# Reading a minibinder's interface, side chain by side chain

Our target is a DUF2846 domain-containing protein from Pseudoalteromonas.

Target sequence: MTKHLITLLLLCNLFACAMSPFNNDIKQGHFRIENTSYDNNQGRKEYVYLMCHKHKPATWVTARQYPAGKHNIWVKATYQEANNHNSYQVAFANFNLTLPAGGNYQLAHTIHDESISIWLQDINTLSAKSEVITAKLTRNNIANSTKLINQCKQGTV

Starting minibinder: SKEAQIRAKIAIIEALQAKIAALKAGNFPDGDDGEMSANSDEPQIMEANPAIYQLIEEIKKLEAQ

Predicted starting complex, target first:
Amino acid sequence: MTKHLITLLLLCNLFACAMSPFNNDIKQGHFRIENTSYDNNQGRKEYVYLMCHKHKPATWVTARQYPAGKHNIWVKATYQEANNHNSYQVAFANFNLTLPAGGNYQLAHTIHDESISIWLQDINTLSAKSEVITAKLTRNNIANSTKLINQCKQGTV
Amino acid sequence: SKEAQIRAKIAIIEALQAKIAALKAGNFPDGDDGEMSANSDEPQIMEANPAIYQLIEEIKKLEAQ
Repeated sequence: MTKHLITLLLLCNLFACAMSPFNNDIKQGHFRIENTSYDNNQGRKEYVYLMCHKHKPATWVTARQYPAGKHNIWVKATYQEANNHNSYQVAFANFNLTLPAGGNYQLAHTIHDESISIWLQDINTLSAKSEVITAKLTRNNIANSTKLINQCKQGTV
Repeated sequence: SKEAQIRAKIAIIEALQAKIAALKAGNFPDGDDGEMSANSDEPQIMEANPAIYQLIEEIKKLEAQ
């Protein structure tokens, strides 16, 4: 009883956050992945998003859709404190997933110390659809751009 | 050469500054078929600013040689 009530309250909060003005209909034969962000309202900002699109580094968007099936997906996470550019950190995770048509997923994360744990979950039920990958947050540098391009070429998206 | 490396880094800084200006104005230079929201430009700005500061530090390091 109490367990289901707590779950229902969490789902209600997520539905309220997911009620954006954009159309979230899922294309026939496709699945949807929503990127995620967090703002603690004190300047700390965290973003977790699909790193690649059409085999190239991706621009931030709320969500993307892809044909159902087997995918090699690169995910980028970023962290920054209150206008402190020296606090900017990144992490990367690679998922190999088979996803069904009609699935509506979100990237989820938790940060602990200098690491971030990332996984894919159903946006409505919060059921995990991937393993949890834990990666170290490190300072980004310009030398990583060649690695990013190569990782996107090797992925399916 | 050192001077050529510095010029290349300055060109990258200028490109990143132009990207930030375009994002703040709501203009995206390349079309994108993803779903957009009112806050979609912030992660790209957040990434570009540290890259600019890092390039500036690399230029200072090259000039000190």

Every structure and outcome here comes from a computed prediction, not from an experiment.

## The binder's loop and second helix

We begin with Ser40→Leu in the binder's loop. The starting design has no reliable placement on the target, so we cannot say what serine touches. This variant probably binds about as strongly. Its placement is uncertain too, and the start remains our working design.

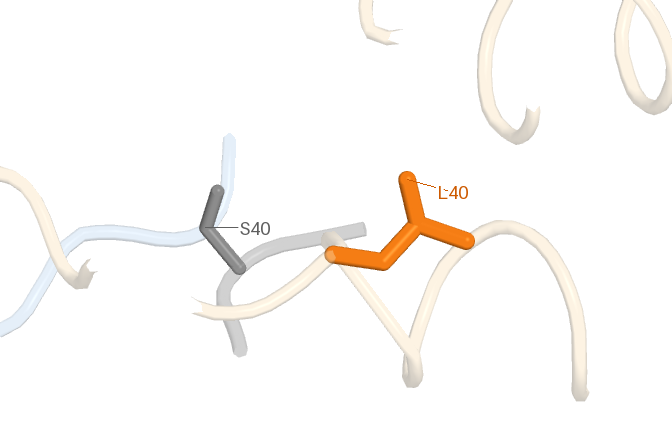
Ser40→Leu, with the old binder overlaid on the new pose, the old side chain gray and the new orange; target residues, blue elsewhere, are too distant to draw. Only one of the repeated predictions is pictured each time, with dashes for its possible hydrogen bonds; the text counts only contacts that most of the models share.

Next comes Gly34→Ser/Glu47→Arg/Leu55→Val, spanning the loop and second helix, again without known contacts. What this does, in the prediction, is reduce binding. No dependable pose explains why, and we set it aside.

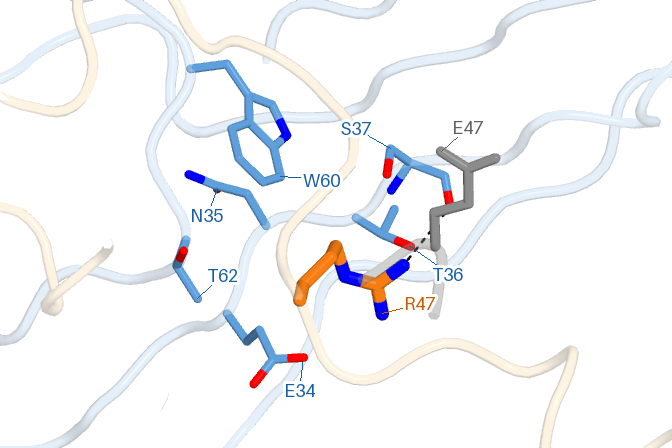
Glu47→Arg near target Glu34, Trp60 and Thr62, with the old binder overlaid on the new pose.

Now take Ala51→Phe in the second helix, where alanine has no assignable partner. The model suggests that this leaves affinity higher than before. A definite pose appears, with Phe51 against target Asn140, Asn141 and Ile142. The ring plausibly supplies a packing surface that a methyl group cannot. This becomes the working design.

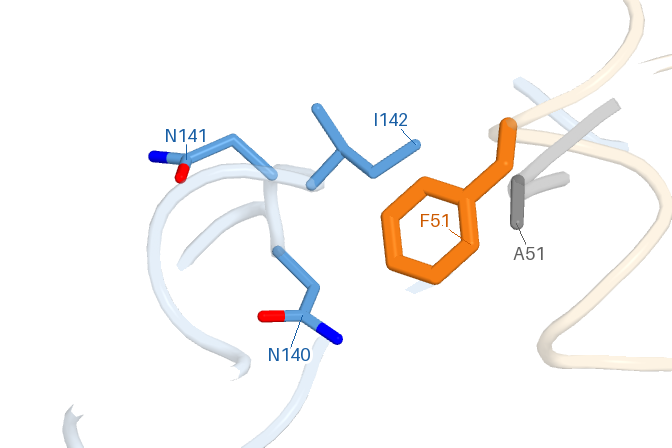
Ala51→Phe beside target Asn140, Asn141 and Ile142.

Consider Ser37→Tyr/Glu42→Trp/Gln54→Arg. Binder Ser37 grazes target Trp60 and Thr62, and Gln54 grazes target Asn140. Glu42, opening the second helix, lies against target Lys45 and Tyr47, with a salt bridge to the first and a hydrogen bond to the second. Under this variant, interaction is predicted to be heavily disfavoured. The pose becomes uncertain. Three bulkier side chains may be hard to accommodate, though we cannot blame any one, and we keep none.

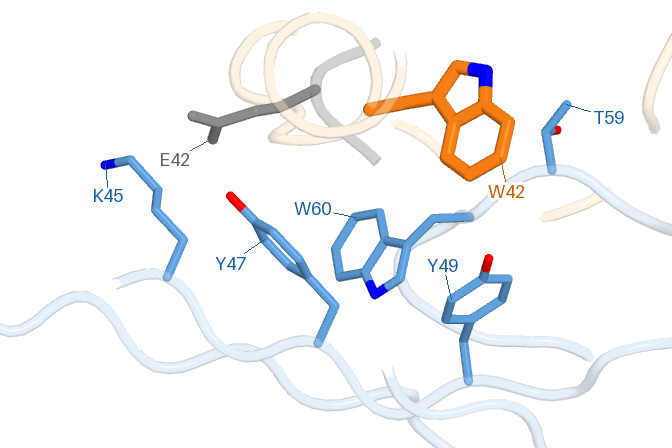
Glu42→Trp with target Lys45, Tyr47 and Trp60.

## Around the loop's acidic residues

Our next candidate is Asp33→Glu/Glu35→Phe/Ser40→Gln. Asp33 hydrogen-bonds to target His53 and pairs with target Arg64. Glu35 forms a salt bridge with target Arg32 and backbone hydrogen bonds with target Thr62 and Ala63, while Ser40 skims target Trp60. The combination severely compromises predicted affinity. The binder has no clear placement, perhaps because the loop's charge pairing is disturbed, so the working design stands.

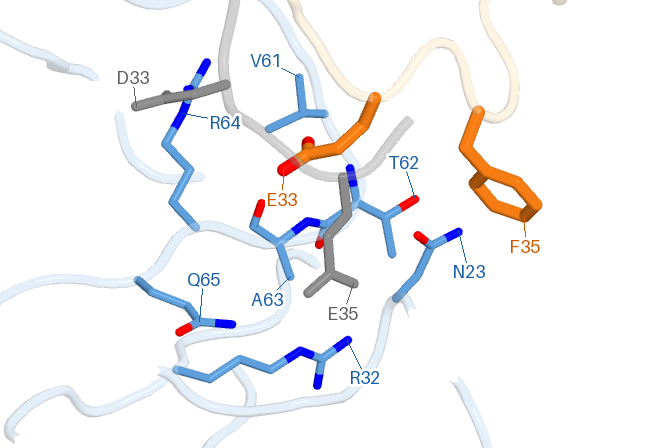
Glu35→Phe and Asp33→Glu, overlaid on the earlier pose, near target Arg32, Ala63 and Arg64.

What about Glu35→Tyr/Asn39→Val/Met46→Thr? Glu35 has the partners we just met, and Asn39 brushes target Ser37, Tyr47 and Trp60. In the second helix, Met46 rests on target Lys45, Tyr47, Gln80 and Tyr88. This variant is predicted to bind far less strongly, and again no pose is trustworthy. Losing an acid and shortening a well-packed side chain could both matter. We leave it behind.

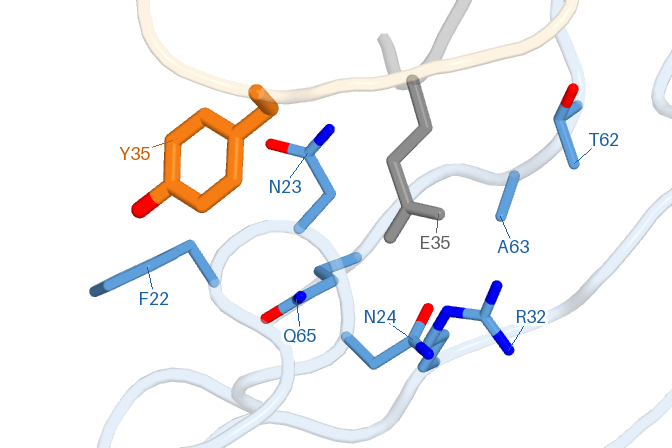
Glu35→Tyr, overlaid on the earlier pose, near target Arg32, Thr62 and Ala63.

Then we have Asp41→Gly/Asn49→Thr/Pro50→Val. Neither Asp41 in the loop nor Asn49 in the helix holds a consistent contact, while Pro50 sits against target His85 and Tyr88. What this set does, basically, is boost predicted binding by a large margin.

Gly41 now makes a backbone-to-backbone hydrogen bond with target Trp60. Val50 keeps proline's partners, and Thr49 finds none. Binder Phe28 and Asp30 gain contacts with target Thr59, although Asp32 loses its salt bridge to target Arg64 and Glu42 its packing against target Lys45. Glycine may let the loop bend into place, and valine may suit the helix better than proline, but we cannot separate their effects. All three replacements enter the working design.

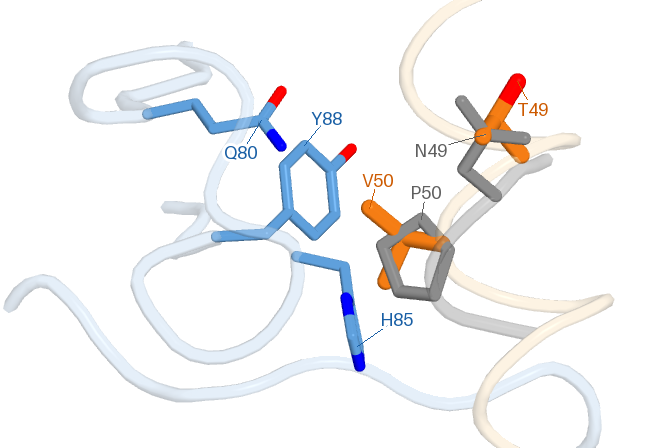
Pro50→Val and Asn49→Thr with target Gln80, His85 and Tyr88.

## Around target Ile142 and His85

Turn to Ile12→Met/Ser40→Met/Gln54→Ser. Ile12, in the first helix, just reaches target Ile142, and Ser40 skims target Trp60 and Val61. Gln54 hydrogen-bonds to the backbone of target Asn140 and leans on neighbouring Asn141. The model suggests that affinity ends up lower than before. Met12 settles against target Ile142 and Met40 against target Val61, but Ser54 has no lasting contact, and the loop's hydrogen bonds shift. Perhaps the added packing cannot repay what glutamine supplied. We pass on it.

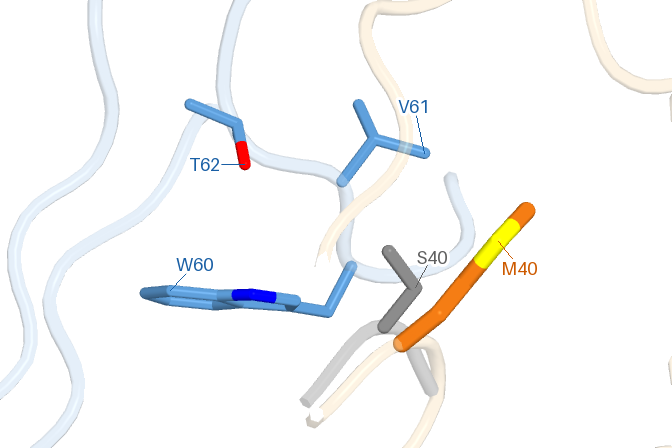
Ser40→Met beside target Trp60, Val61 and Thr62.

Phe51→Leu changes only the residue lying across target Asn141, Ile142 and Ser145. Under this variant, interaction is expected to be disfavoured. Leucine keeps the first two partners but misses Ser145, and binder Asp30 loses a hydrogen bond to target Thr59. Since alanine also ranks below phenylalanine, this patch seems to reward a broad side chain. Phe51 stays.

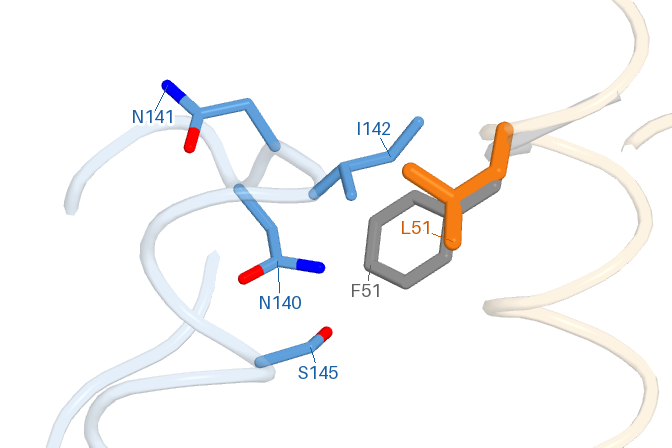
Phe51→Leu with target Asn141, Ile142 and Ser145.

In Leu23→Val/Pro29→Ala/Tyr53→Phe, the first helix's Leu23 and the loop's Pro29 only graze target Thr59, while the second helix's Tyr53 rests on target His85. These replacements leave predicted affinity essentially intact. Both glancing contacts disappear and Phe53 still meets the histidine, suggesting that the hydroxyl is dispensable. The working design is unchanged.

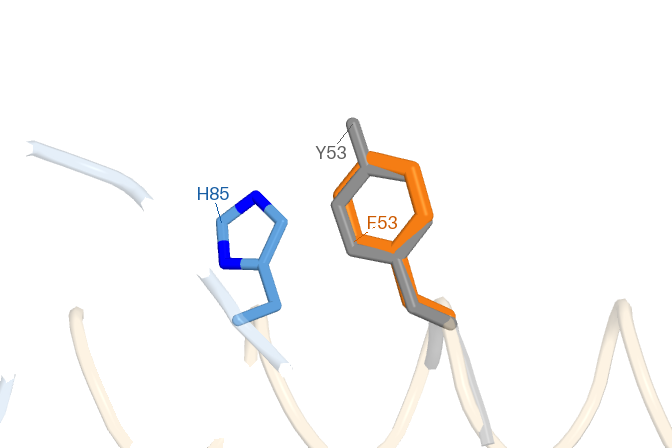
Tyr53→Phe beside target His85.

## Along target Tyr47, Val61 and Tyr88

Now look at Met36→Arg/Glu42→Met/Thr49→Asn. The loop's Met36 lies against target Val61, Glu42 lies against target Tyr47, and Thr49 has no regular partner. This variant probably binds more strongly, according to the model.

Arg36 only brushes target Val61 and Thr62, and the restored Asn49 brushes target His85. Met42 stays on target Tyr47, where binder Asn39 now packs too. A flexible, nonpolar methionine may suit that ring better than a charged glutamate, though nothing isolates its contribution. We carry all three forward.

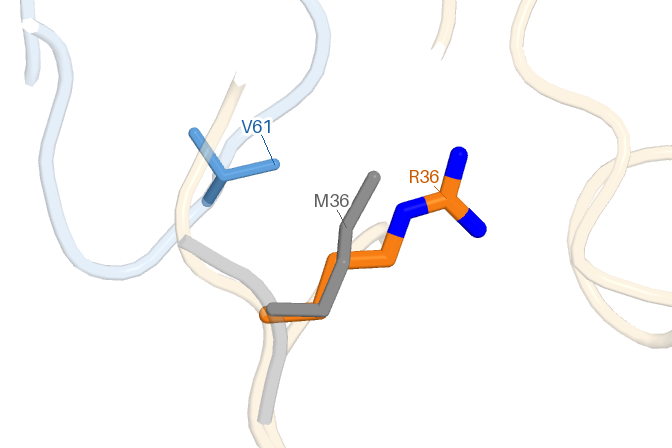
Met36→Arg beside target Val61.

Our next candidate is Ser37→Asn/Gln44→Lys/Glu47→Ser. Binder Ser37 hydrogen-bonds to target Thr62. From the second helix, Gln44 hydrogen-bonds to target Tyr49 and the backbone of target Ala58 and Trp60, while Glu47 pairs with target Lys76 and hydrogen-bonds to target Tyr88. What this does is sharply reduce predicted binding. No reliable pose remains. Lysine cannot both donate and accept hydrogen bonds as glutamine's amide does, and serine lacks glutamate's charge and reach, so either could contribute. We discard it.

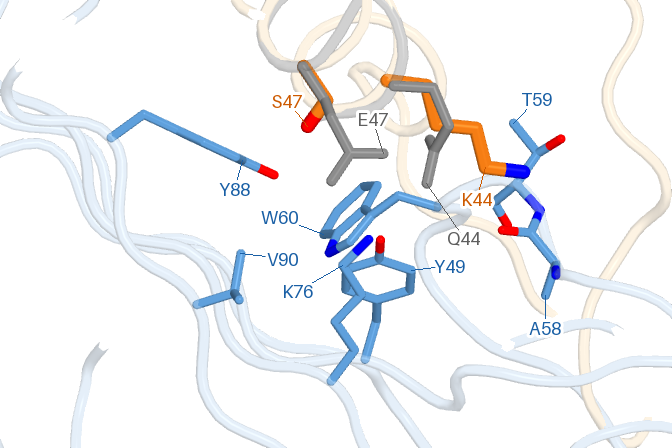
Glu47→Ser and Gln44→Lys, overlaid on the earlier pose, near target Tyr49, Trp60, Lys76 and Tyr88.

Asp33→Ile/Glu35→Ile/Glu47→Asp changes three acids. Asp33 currently engages target His53, Lys54 and Arg64, Glu35 pairs with target Arg32, and Glu47 holds target Lys76 and Tyr88. The model suggests that this leaves affinity far lower than before.

Asp47 retains both partners and adds a hydrogen bond to target Asn140. The isoleucines, however, cannot form salt bridges, and binder Asp30 loses its hydrogen bonds to target Thr59. That makes the loop the likelier source of trouble, even though binder Asp32 picks up target Arg64. We keep the working design.

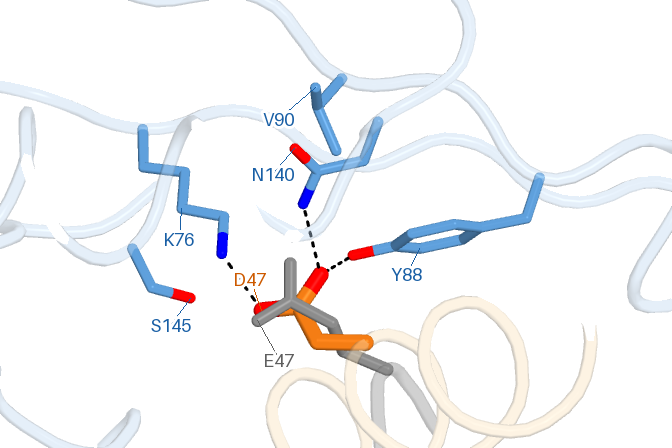
Glu47→Asp with target Lys76, Tyr88 and Asn140.

Take Ser40→Val/Val50→Asp/Tyr53→Ser. Ser40 lightly touches target Trp60 through Thr62, Val50 sits against target His85 and Tyr88, and Tyr53 shares that histidine. Under this variant, the modelled interaction is disfavoured. Val40 packs against target Val61 and Asp50 gains a salt bridge to target Arg139, but neither Asp50 nor Ser53 packs against the histidine. A new charge pair may be poor compensation for that nonpolar cover. None of these is kept.

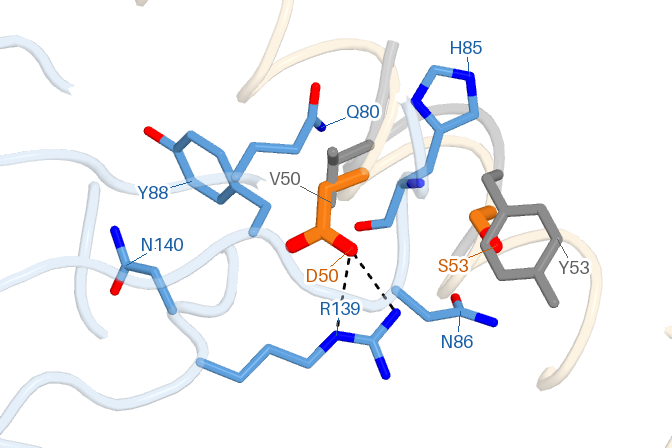
Val50→Asp and Tyr53→Ser with target His85, Asn86, Tyr88 and Arg139.

## The loop beside target Trp60

Asn39→Ser shortens a residue that hydrogen-bonds to the target's Ser37 and rests on its Tyr47 and Trp60. The replacement spares predicted affinity, leaving it about level. Serine keeps only the tryptophan contact, so the other two appear to add little. The working design retains asparagine.

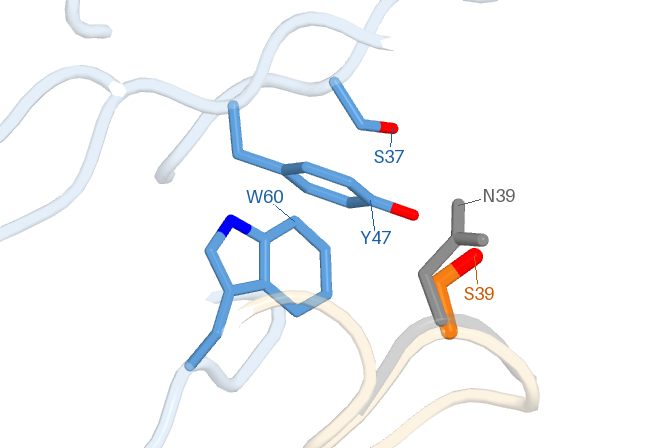
Asn39→Ser with target Ser37, Tyr47 and Trp60.

Now consider Phe28→Leu/Ser37→Thr/Asn39→Tyr. Phe28 covers target Thr59 and Val61, binder Ser37 hydrogen-bonds to target Thr62, and Asn39 has the partners just described. This variant is expected to bind less strongly. Leu28 keeps both contacts, but Thr37 and Tyr39 merely graze the target, and binder Asp30 lets go of target Thr59. The loop may fit less closely overall, and we do not adopt it.

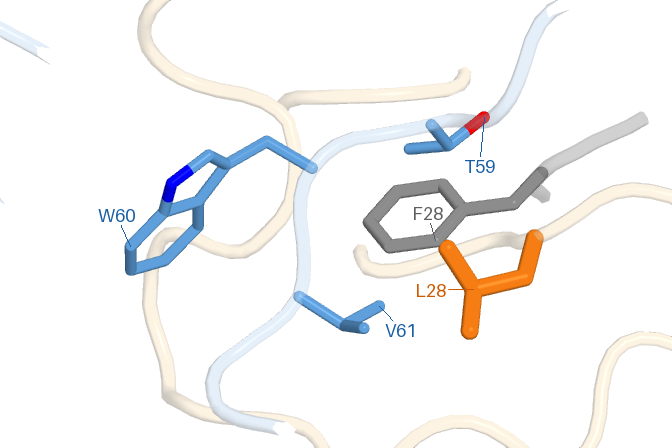
Phe28→Leu beside target Thr59, Trp60 and Val61.

## The interface as a whole

The best design in this series carries Met36→Arg/Asp41→Gly/Glu42→Met/Pro50→Val/Ala51→Phe. It ranks far above the start, with a confidently predicted interface.

Its sequence: SKEAQIRAKIAIIEALQAKIAALKAGNFPDGDDGERSANSGMPQIMEANVFIYQLIEEIKKLEAQ

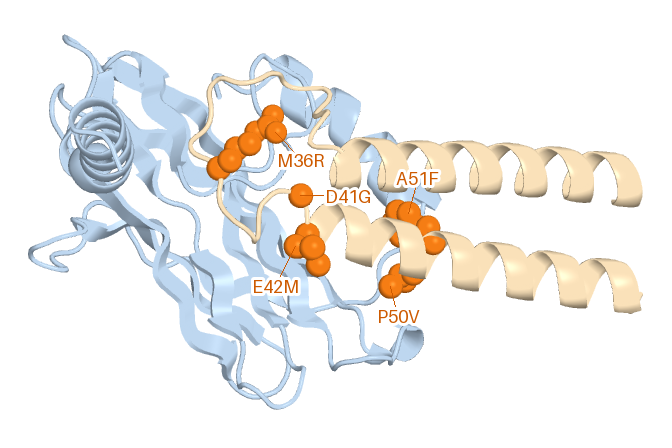
The whole final complex, with the target pale blue, the binder pale orange and side chains that differ from the start as orange spheres.

So what does this target want? In the binder's loop, the predictions favour acids at 30, 33 and 35, facing the target's basic Arg32, Lys54 and Arg64. They also favour a loop that lies close, with Ser37 bonding to target Thr62 and Gly41 to the backbone of target Trp60.

Along the second helix, they favour methionines at 42 and 46 against target Tyr47, a hydrogen-bonding amide at 44, and an acid at 47 for target Lys76. Valine at 50 and an aromatic ring at 53 cover target His85, while Gln54 reaches the backbone of target Asn140. Most of these preferences are inferred from grouped replacements. The one tested alone is phenylalanine at 51, against target Ile142 and its neighbours.

The predictions argue against shrinking that ring, stripping the loop of its acids, crowding positions 37 and 39, or trading the packing around target His85 for small polar side chains.